Mutational analysis of a minibinder designed against an Actinomycetes polyketide cyclase/dehydrase

Target, polyketide cyclase/dehydrase (possibly one domain of the protein): MSTTLPEKPGSPENSGNPAEPLDVSGYSVTRCAWVATGPEQAYDLLSTVSNIGLWSPNAIRAQYEDGAGPWAGAWFRGRNRRGDSEWDSRSQVQKAERGTEFTYTVLGSVPVPIVRWRWTFTPYGQGTRLAQTWQLLAADPVLGTTYAELDALRDQTAASMEDTLVALAGWIAGNPAA

Starting minibinder, 73 residues: FKDAEKVIELFRESKIDEIIDFAVSNPGNKVGVVFEFDGDDLTRLKVVVVDENGKKVLSLRKDEDGEIEVEIL

Co-folded model of the target and the binder:
Amino acid sequence: MSTTLPEKPGSPENSGNPAEPLDVSGYSVTRCAWVATGPEQAYDLLSTVSNIGLWSPNAIRAQYEDGAGPWAGAWFRGRNRRGDSEWDSRSQVQKAERGTEFTYTVLGSVPVPIVRWRWTFTPYGQGTRLAQTWQLLAADPVLGTTYAELDALRDQTAASMEDTLVALAGWIAGNPAA
Amino acid sequence: FKDAEKVIELFRESKIDEIIDFAVSNPGNKVGVVFEFDGDDLTRLKVVVVDENGKKVLSLRKDEDGEIEVEIL
């Protein structure tokens, strides 16, 4: 390995430099569940973002802006908590295909998308197979400034996704025929 | 949880579709089934069964050596 190379891929020196963006391309988590309601009903529950506090361990509340609804281009804002930290988020719906897909992106500390959340819905028996995907889109200090912090965020997010699906499945089982 | 032994047997054999089919075809079940894939990598399979209150009642996963870990909650 020559010391004359200008840069080494994956070098800790590059990943620890606050002036250079981290490579987030490997940060994606998918979790799946079966829920006891139809795909359009499951979609309606999840795309009504004011419901988010019923199953998310981190989202306190959310609301579409300006009386908007679940359609592509619509914005919604949320209030979030993790540990002792609270923060506001702003999200834009990317896909809103009733009973099939609900996908949105979350803005970072600069107003660019940094996270994508994707829900897909597939009929299965008398219910729905859900898939929830979290994907980092761009580096931002709110996500972390080192790969160790990004790894911790991914692990925490995966646990929160499982808790969300458990709470959602339980809520649906306890609230049949809504 | 009703029929935990059957779910454990199906999980040991990595029969994911049969776990789902068992859950949806059994009219006495009021629990959702939560399962987890790491992308398309089924070696990271995890199954969680919840009751009607959203409480976990069964958790199954494979450890790093491929052994089945069972937690009855």

The site comprised a target strand carrying Arg31 to Trp34, with target Tyr124 and Arg129 on one side and a target helix bearing Glu162, Leu165 and Val166 on the other. The binder's first strand paired with that strand, its second helix lay against target Trp34 and Tyr124, and its sheet met the target helix. All structures and effects on binding were computational predictions, not measurements. Below, residues belong to the binder unless assigned to the target. Each mutant was made from the current lead, initially the starting design.

Predicted affinity for Phe35→Val + Lys46→Asp was severely compromised. Phe35, in the first strand, had rested on target Cys32 and Arg129, and Lys46, in the second, had formed a salt bridge with target Glu162. The mutant could not be placed reliably, perhaps because it lost an aromatic surface and set one acid opposite another.

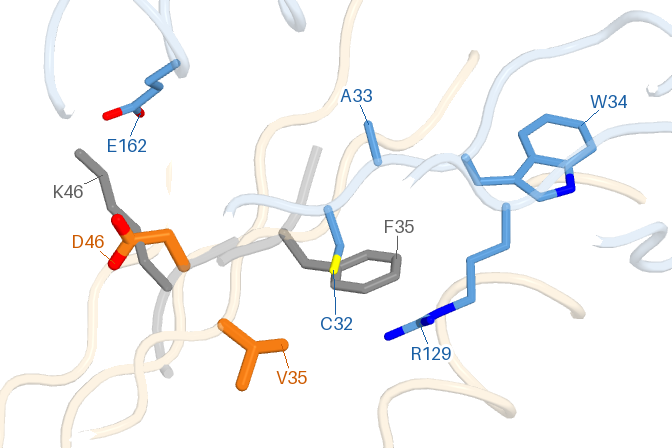
Phe35→Val + Lys46→Asp overlaid on the earlier pose, with old side chains gray, new ones orange, and target Cys32, Arg129, Glu162 and neighbors blue. The close-ups each come from a single predicted structure, whose polar contacts are dashed; the description keeps to bonds found in a majority of the models.

In the Ile20→Arg + Val31→Lys mutant, modelled binding was weaker than in the current lead. Ile20, in the second helix, had lain against target Trp34 and Tyr124, whereas Val31 only grazed that tryptophan. No dependable pose emerged; the aromatic patch may suit a hydrophobic partner better than a charged one.

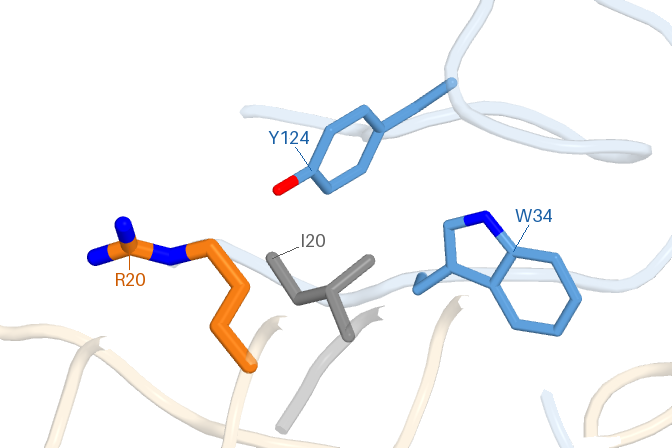
Ile20→Arg beside target Trp34 and Tyr124.

On assessment, Lys46→Pro + Lys56→Glu was predicted to underperform the current lead. The lysines had engaged target Glu162 and Val166, respectively, and without them the pose was uncertain. Proline may have distorted the second strand, while glutamate brought negative charge toward an acidic helix.

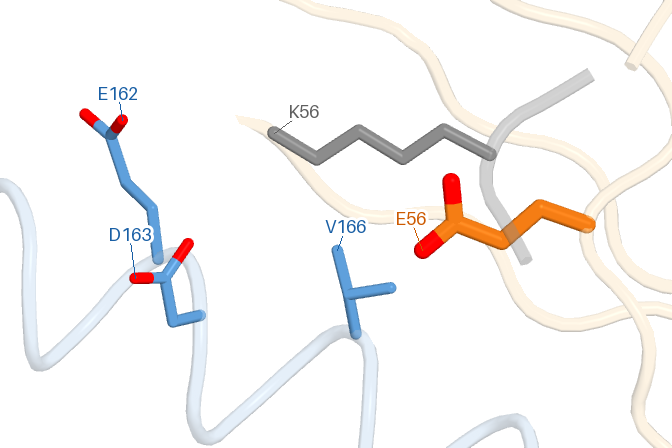
Lys56→Glu near target Glu162, Asp163 and Val166.

The binder was given Ile20→Leu + Val33→Phe, with essentially no change in computed binding. Leucine kept the contacts with target Trp34 and Tyr124, and Phe33 kept the main-chain hydrogen bond to target Trp34, which does not directly involve the side chain. Neither mutation was retained.

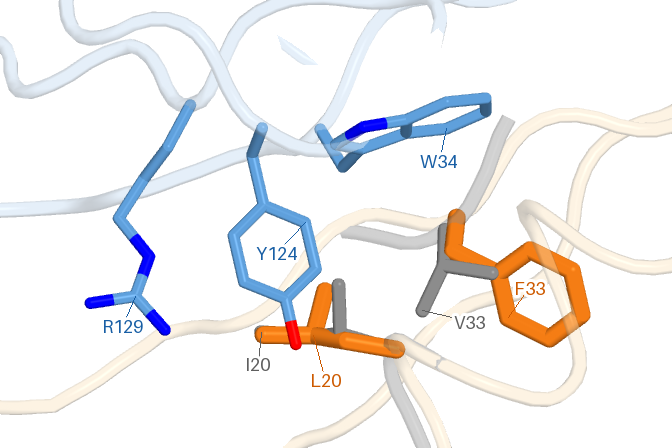
Ile20→Leu + Val33→Phe with target Trp34, Tyr124 and Arg129.

Ile20→His + Asp21→Trp + Phe35→Trp + Gly54→Leu greatly weakened predicted binding, leaving no trustworthy pose. The mutations made position 20 more polar, removed the aspartate that hydrogen-bonded to target Tyr124, enlarged the ring against target Cys32 and replaced a peripheral loop glycine. Any of these could have contributed.

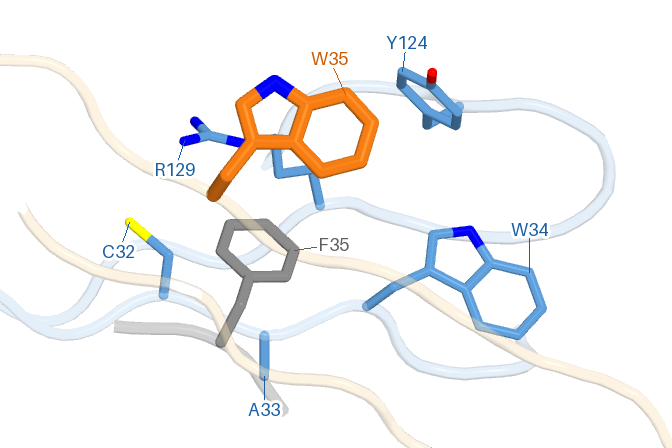
Phe35→Trp overlaid on the earlier pose, near target Cys32, Tyr124 and Arg129.

Expected affinity for Ile20→Tyr + Val33→Trp + Phe35→Tyr + Glu36→Tyr was essentially unaltered. Tyr20 added hydrogen bonds to target Trp34 and the backbone of target Tyr124, and Trp33 leaned on target Trp34. However, Tyr35 no longer touched target Arg129, and Tyr36 traded a salt bridge with target Arg31 for packing against target Glu162. Gains and losses may have cancelled, and the current lead stood.

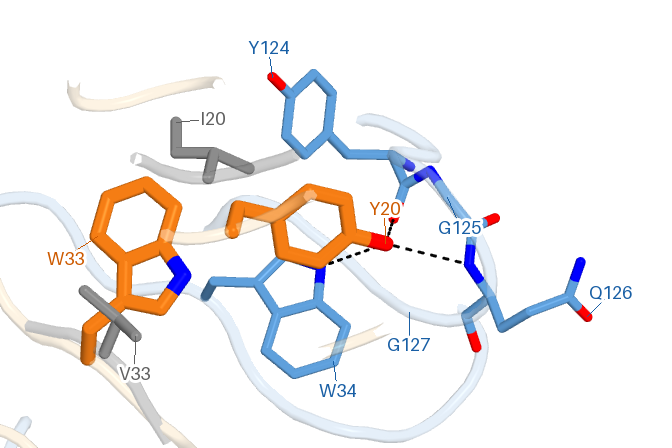
Ile20→Tyr + Val33→Trp with target Trp34 and Tyr124 to Gly127.

In the Ile20→Pro + Gly32→Glu mutant, predicted binding was far weaker than in the current lead, and the binder's position was unresolved. Proline probably disturbed the second helix, and glutamate may have crowded the first strand where glycine had skimmed target Trp34 and Ala169.

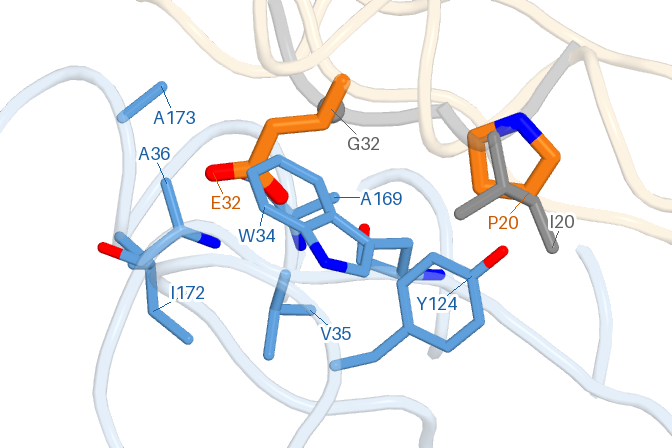
Ile20→Pro + Gly32→Glu overlaid on the earlier pose, near target Trp34, Tyr124 and Ala169.

When modelled, Asp17→Val + Val33→Thr underperformed the current lead and gave no reliable complex. The original residues had hydrogen-bonded through their backbones to target Tyr124 and Trp34, respectively, so those contacts did not readily explain a side-chain effect.

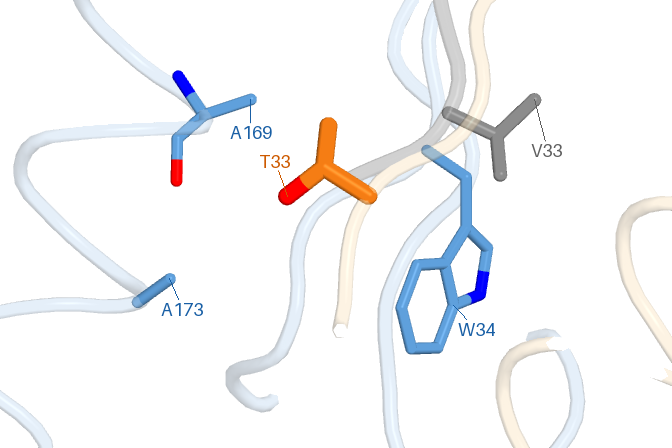
Val33→Thr with target Trp34, Ala169 and Ala173.

The binder received Glu36→Ala + Glu71→Lys, and the predicted outcome was a large improvement. Glu36, in the first strand, had formed a salt bridge with target Arg31 but also sat near the like charge of target Glu162. Alanine packed against both, suggesting that relieving repulsion without adding bulk outweighed the lost bridge. Position 71, in the fourth strand, made no persistent target contact before or after, although its contribution was not isolated. This mutant became the current lead.

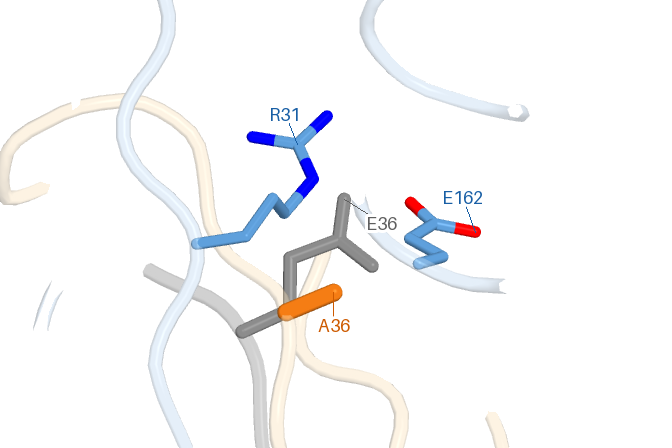
Glu36→Ala with target Arg31 and Glu162.

Ser25→Ala + Phe35→Tyr + Phe37→Leu + Glu64→Asp weakened computed binding. Leu37 lost the packing against target Cys32 and the backbone hydrogen bond to target Arg31, Tyr35 lost contact with target Ala33, and the binder shifted. Positions 25 and 64 had no steady partner on the target, so loosening of the first strand seemed the likelier cause.

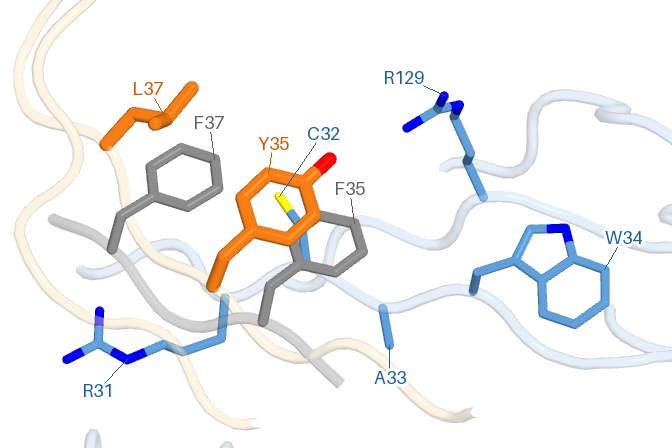
Phe35→Tyr + Phe37→Leu with target Arg31 to Trp34 and Arg129.

Modelled affinity for Asp21→Phe + Phe37→Met + Asp38→Gln + Val50→Ile was compromised. Phe21 gave up the hydrogen bond to target Tyr124, Met37 no longer lay against target Cys32, and Ile50 touched target Ala169 but lost target Gly170. Position 38 remained marginal. Several small losses may have accumulated.

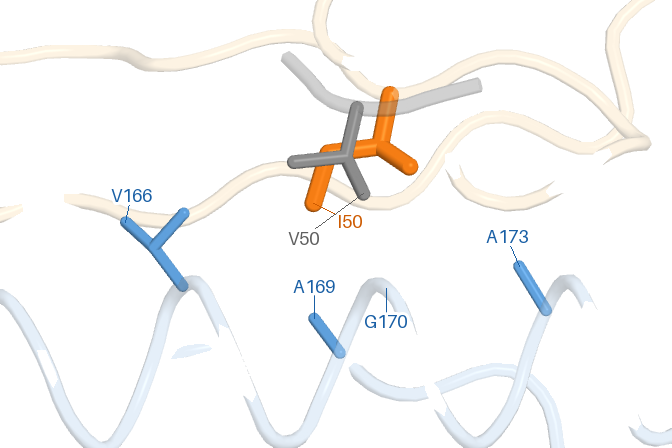
Val50→Ile with target Val166, Ala169, Gly170 and Ala173.

In the Phe35→Tyr + Lys46→Tyr mutant, predicted binding was stronger than in the current lead. Tyr35 preserved the contacts with target Cys32 and Ala33, while Tyr46 exchanged the salt bridge to target Glu162 for packing against target Val166. The binder shifted, bringing Ala23 to target Trp34 and Gln126 and drawing Phe37 off target Cys32. Covering the valine with a ring may have helped. Both mutations were carried forward.

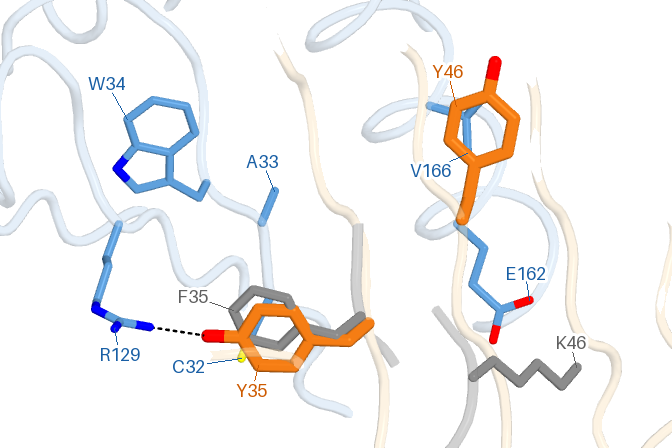
Phe35→Tyr + Lys46→Tyr with target Cys32, Ala33, Glu162 and Val166.

On assessment, Val33→Ile + Ala36→Trp was predicted to fall far short of the current lead. Ile33 maintained strand pairing, and Trp36 touched target Glu162 as well as target Arg31. Elsewhere, Arg44, Lys30 and Ala23 lost contacts with target Glu162, Ala36 and Gln126, respectively, suggesting that the added bulk unsettled the interface.

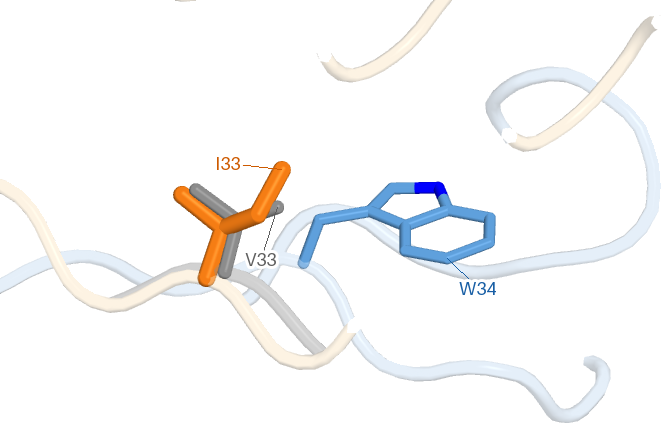
Val33→Ile beside target Trp34.

The binder was given Val31→Ile + Val33→Tyr, and computed binding declined sharply, with no credible pose. Val31 had only brushed the target, and Val33 had paired with the backbone of target Trp34. Because earlier mutants had tolerated aromatic residues at position 33, the contacts offered no clear explanation.

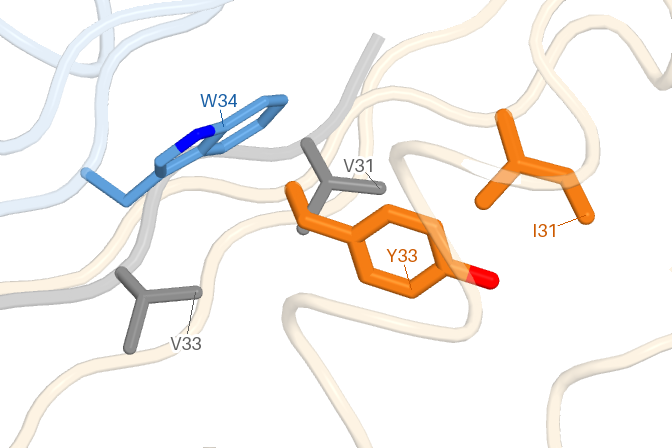
Val31→Ile + Val33→Tyr overlaid on the earlier pose, beside target Trp34.

Tyr35→Arg + Gly54→Glu weakened predicted binding. Arg35 still paired with target Cys32 but left target Ala33, Glu54 lost glycine's faint contact with target Gly174, and Ala23 disengaged. A flexible, charged side chain may cover this strand less well than a ring.

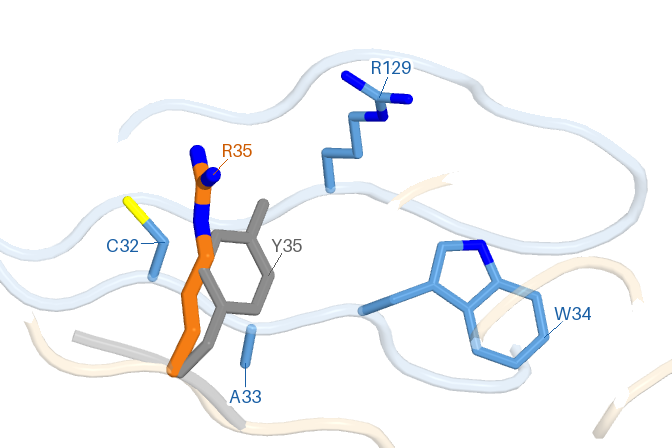
Tyr35→Arg with target Cys32, Ala33, Trp34 and Arg129.

Expected affinity for Val24→Tyr + Arg61→Ser was reduced. Val24 had touched target Tyr124 and Gly125; tyrosine left the former, reached target Trp34 and hydrogen-bonded to the backbone of target Gln126 and Gly127. Ala23 lost its contacts, and Ser61 lacked arginine's glancing contact with target Val166. The new hydrogen bonds apparently did not compensate.

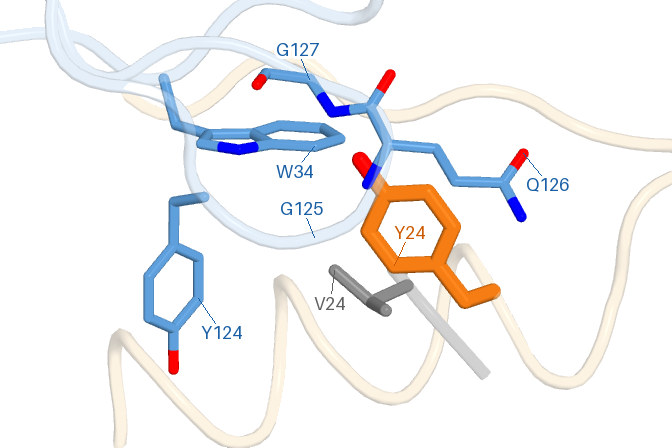
Val24→Tyr with target Trp34 and Tyr124 to Gly127.

In the Val33→Glu + Val34→Ala mutant, modelled binding was far weaker than in the current lead, and placement was uncertain. Val33 had paired with target Trp34, and Val34 had nestled against target Leu165 and Val166. Replacing two strand-favoring valines plausibly cost both strand stability and hydrophobic packing.

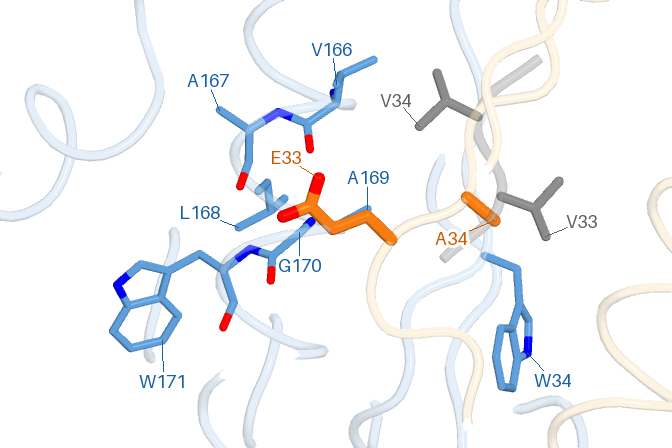
Val33→Glu + Val34→Ala overlaid on the earlier pose, near target Trp34 and Val166 to Trp171.

When modelled, Glu13→Asn + Ser25→Ala + Asn26→Arg + Lys55→Val far outperformed the current lead. None of these positions, spread over two helices, a loop and the third strand, steadily touched the target before or after. Asp17 and Asp21 settled against target Tyr124, Val24 moved from that residue to target Trp34, and Ala23 withdrew. The benefit was presumably indirect and could not be assigned to one mutation. All four were retained.

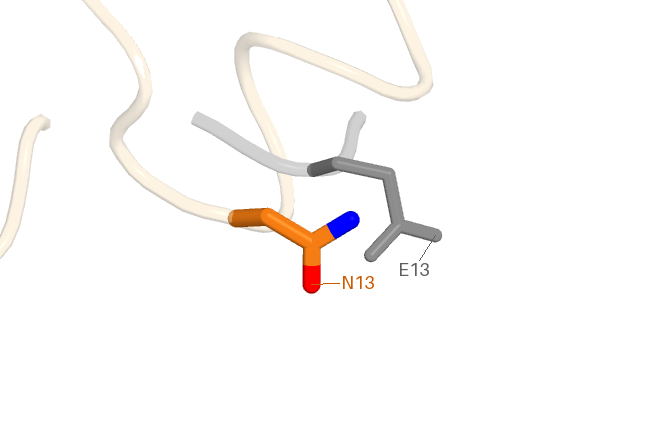
Glu13→Asn, with the earlier binder overlaid on the new pose and no target residue near enough to draw.

This mutant was the best design overall, predicted to bind far better than the start and with a confidently modelled interface: FKDAEKVIELFRNSKIDEIIDFAVARPGNKVGVVYAFDGDDLTRLYVVVVDENGVKVLSLRKDEDGEIEVKIL

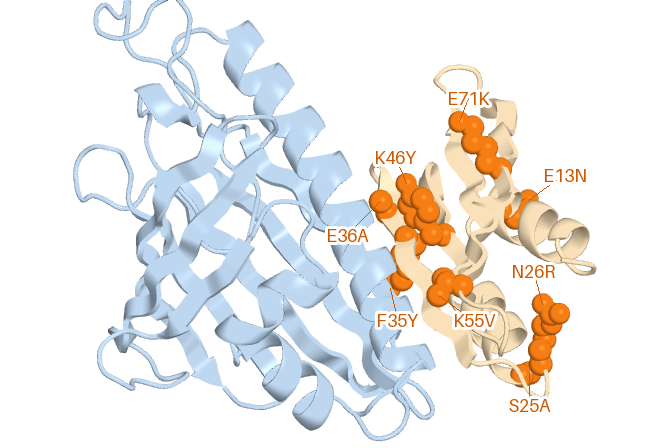
The final complex, with the target pale blue, the binder pale orange and side chains differing from the start as orange spheres.

The predictions favored a binder whose residues 33 and 35 paired through the backbone with target Trp34 and Cys32. Along that strand they favored hydrophobic Val34 against the target helix, phenylalanine or tyrosine at 35, and small, uncharged Ala36 beside target Arg31. The aromatic patch of target Trp34 and Tyr124 accepted isoleucine, leucine or tyrosine at 20, supported by compact Val24 and hydrogen-bonding Asp21, while Asp17 formed a salt bridge with target Arg129. In the best design, Tyr46, Val48 and Val50 covered the nonpolar face of the target helix, and target Glu162 received salt bridges from Arg44 and Arg61 and a hydrogen bond from Tyr46.

The predictions disfavored acids facing target Glu162, prolines within interface helices or strands, arginine or histidine at 20, alanine at 34, valine, tryptophan or arginine at 35, and tryptophan at 36. Because mutations were always combined, these preferences remained inferences.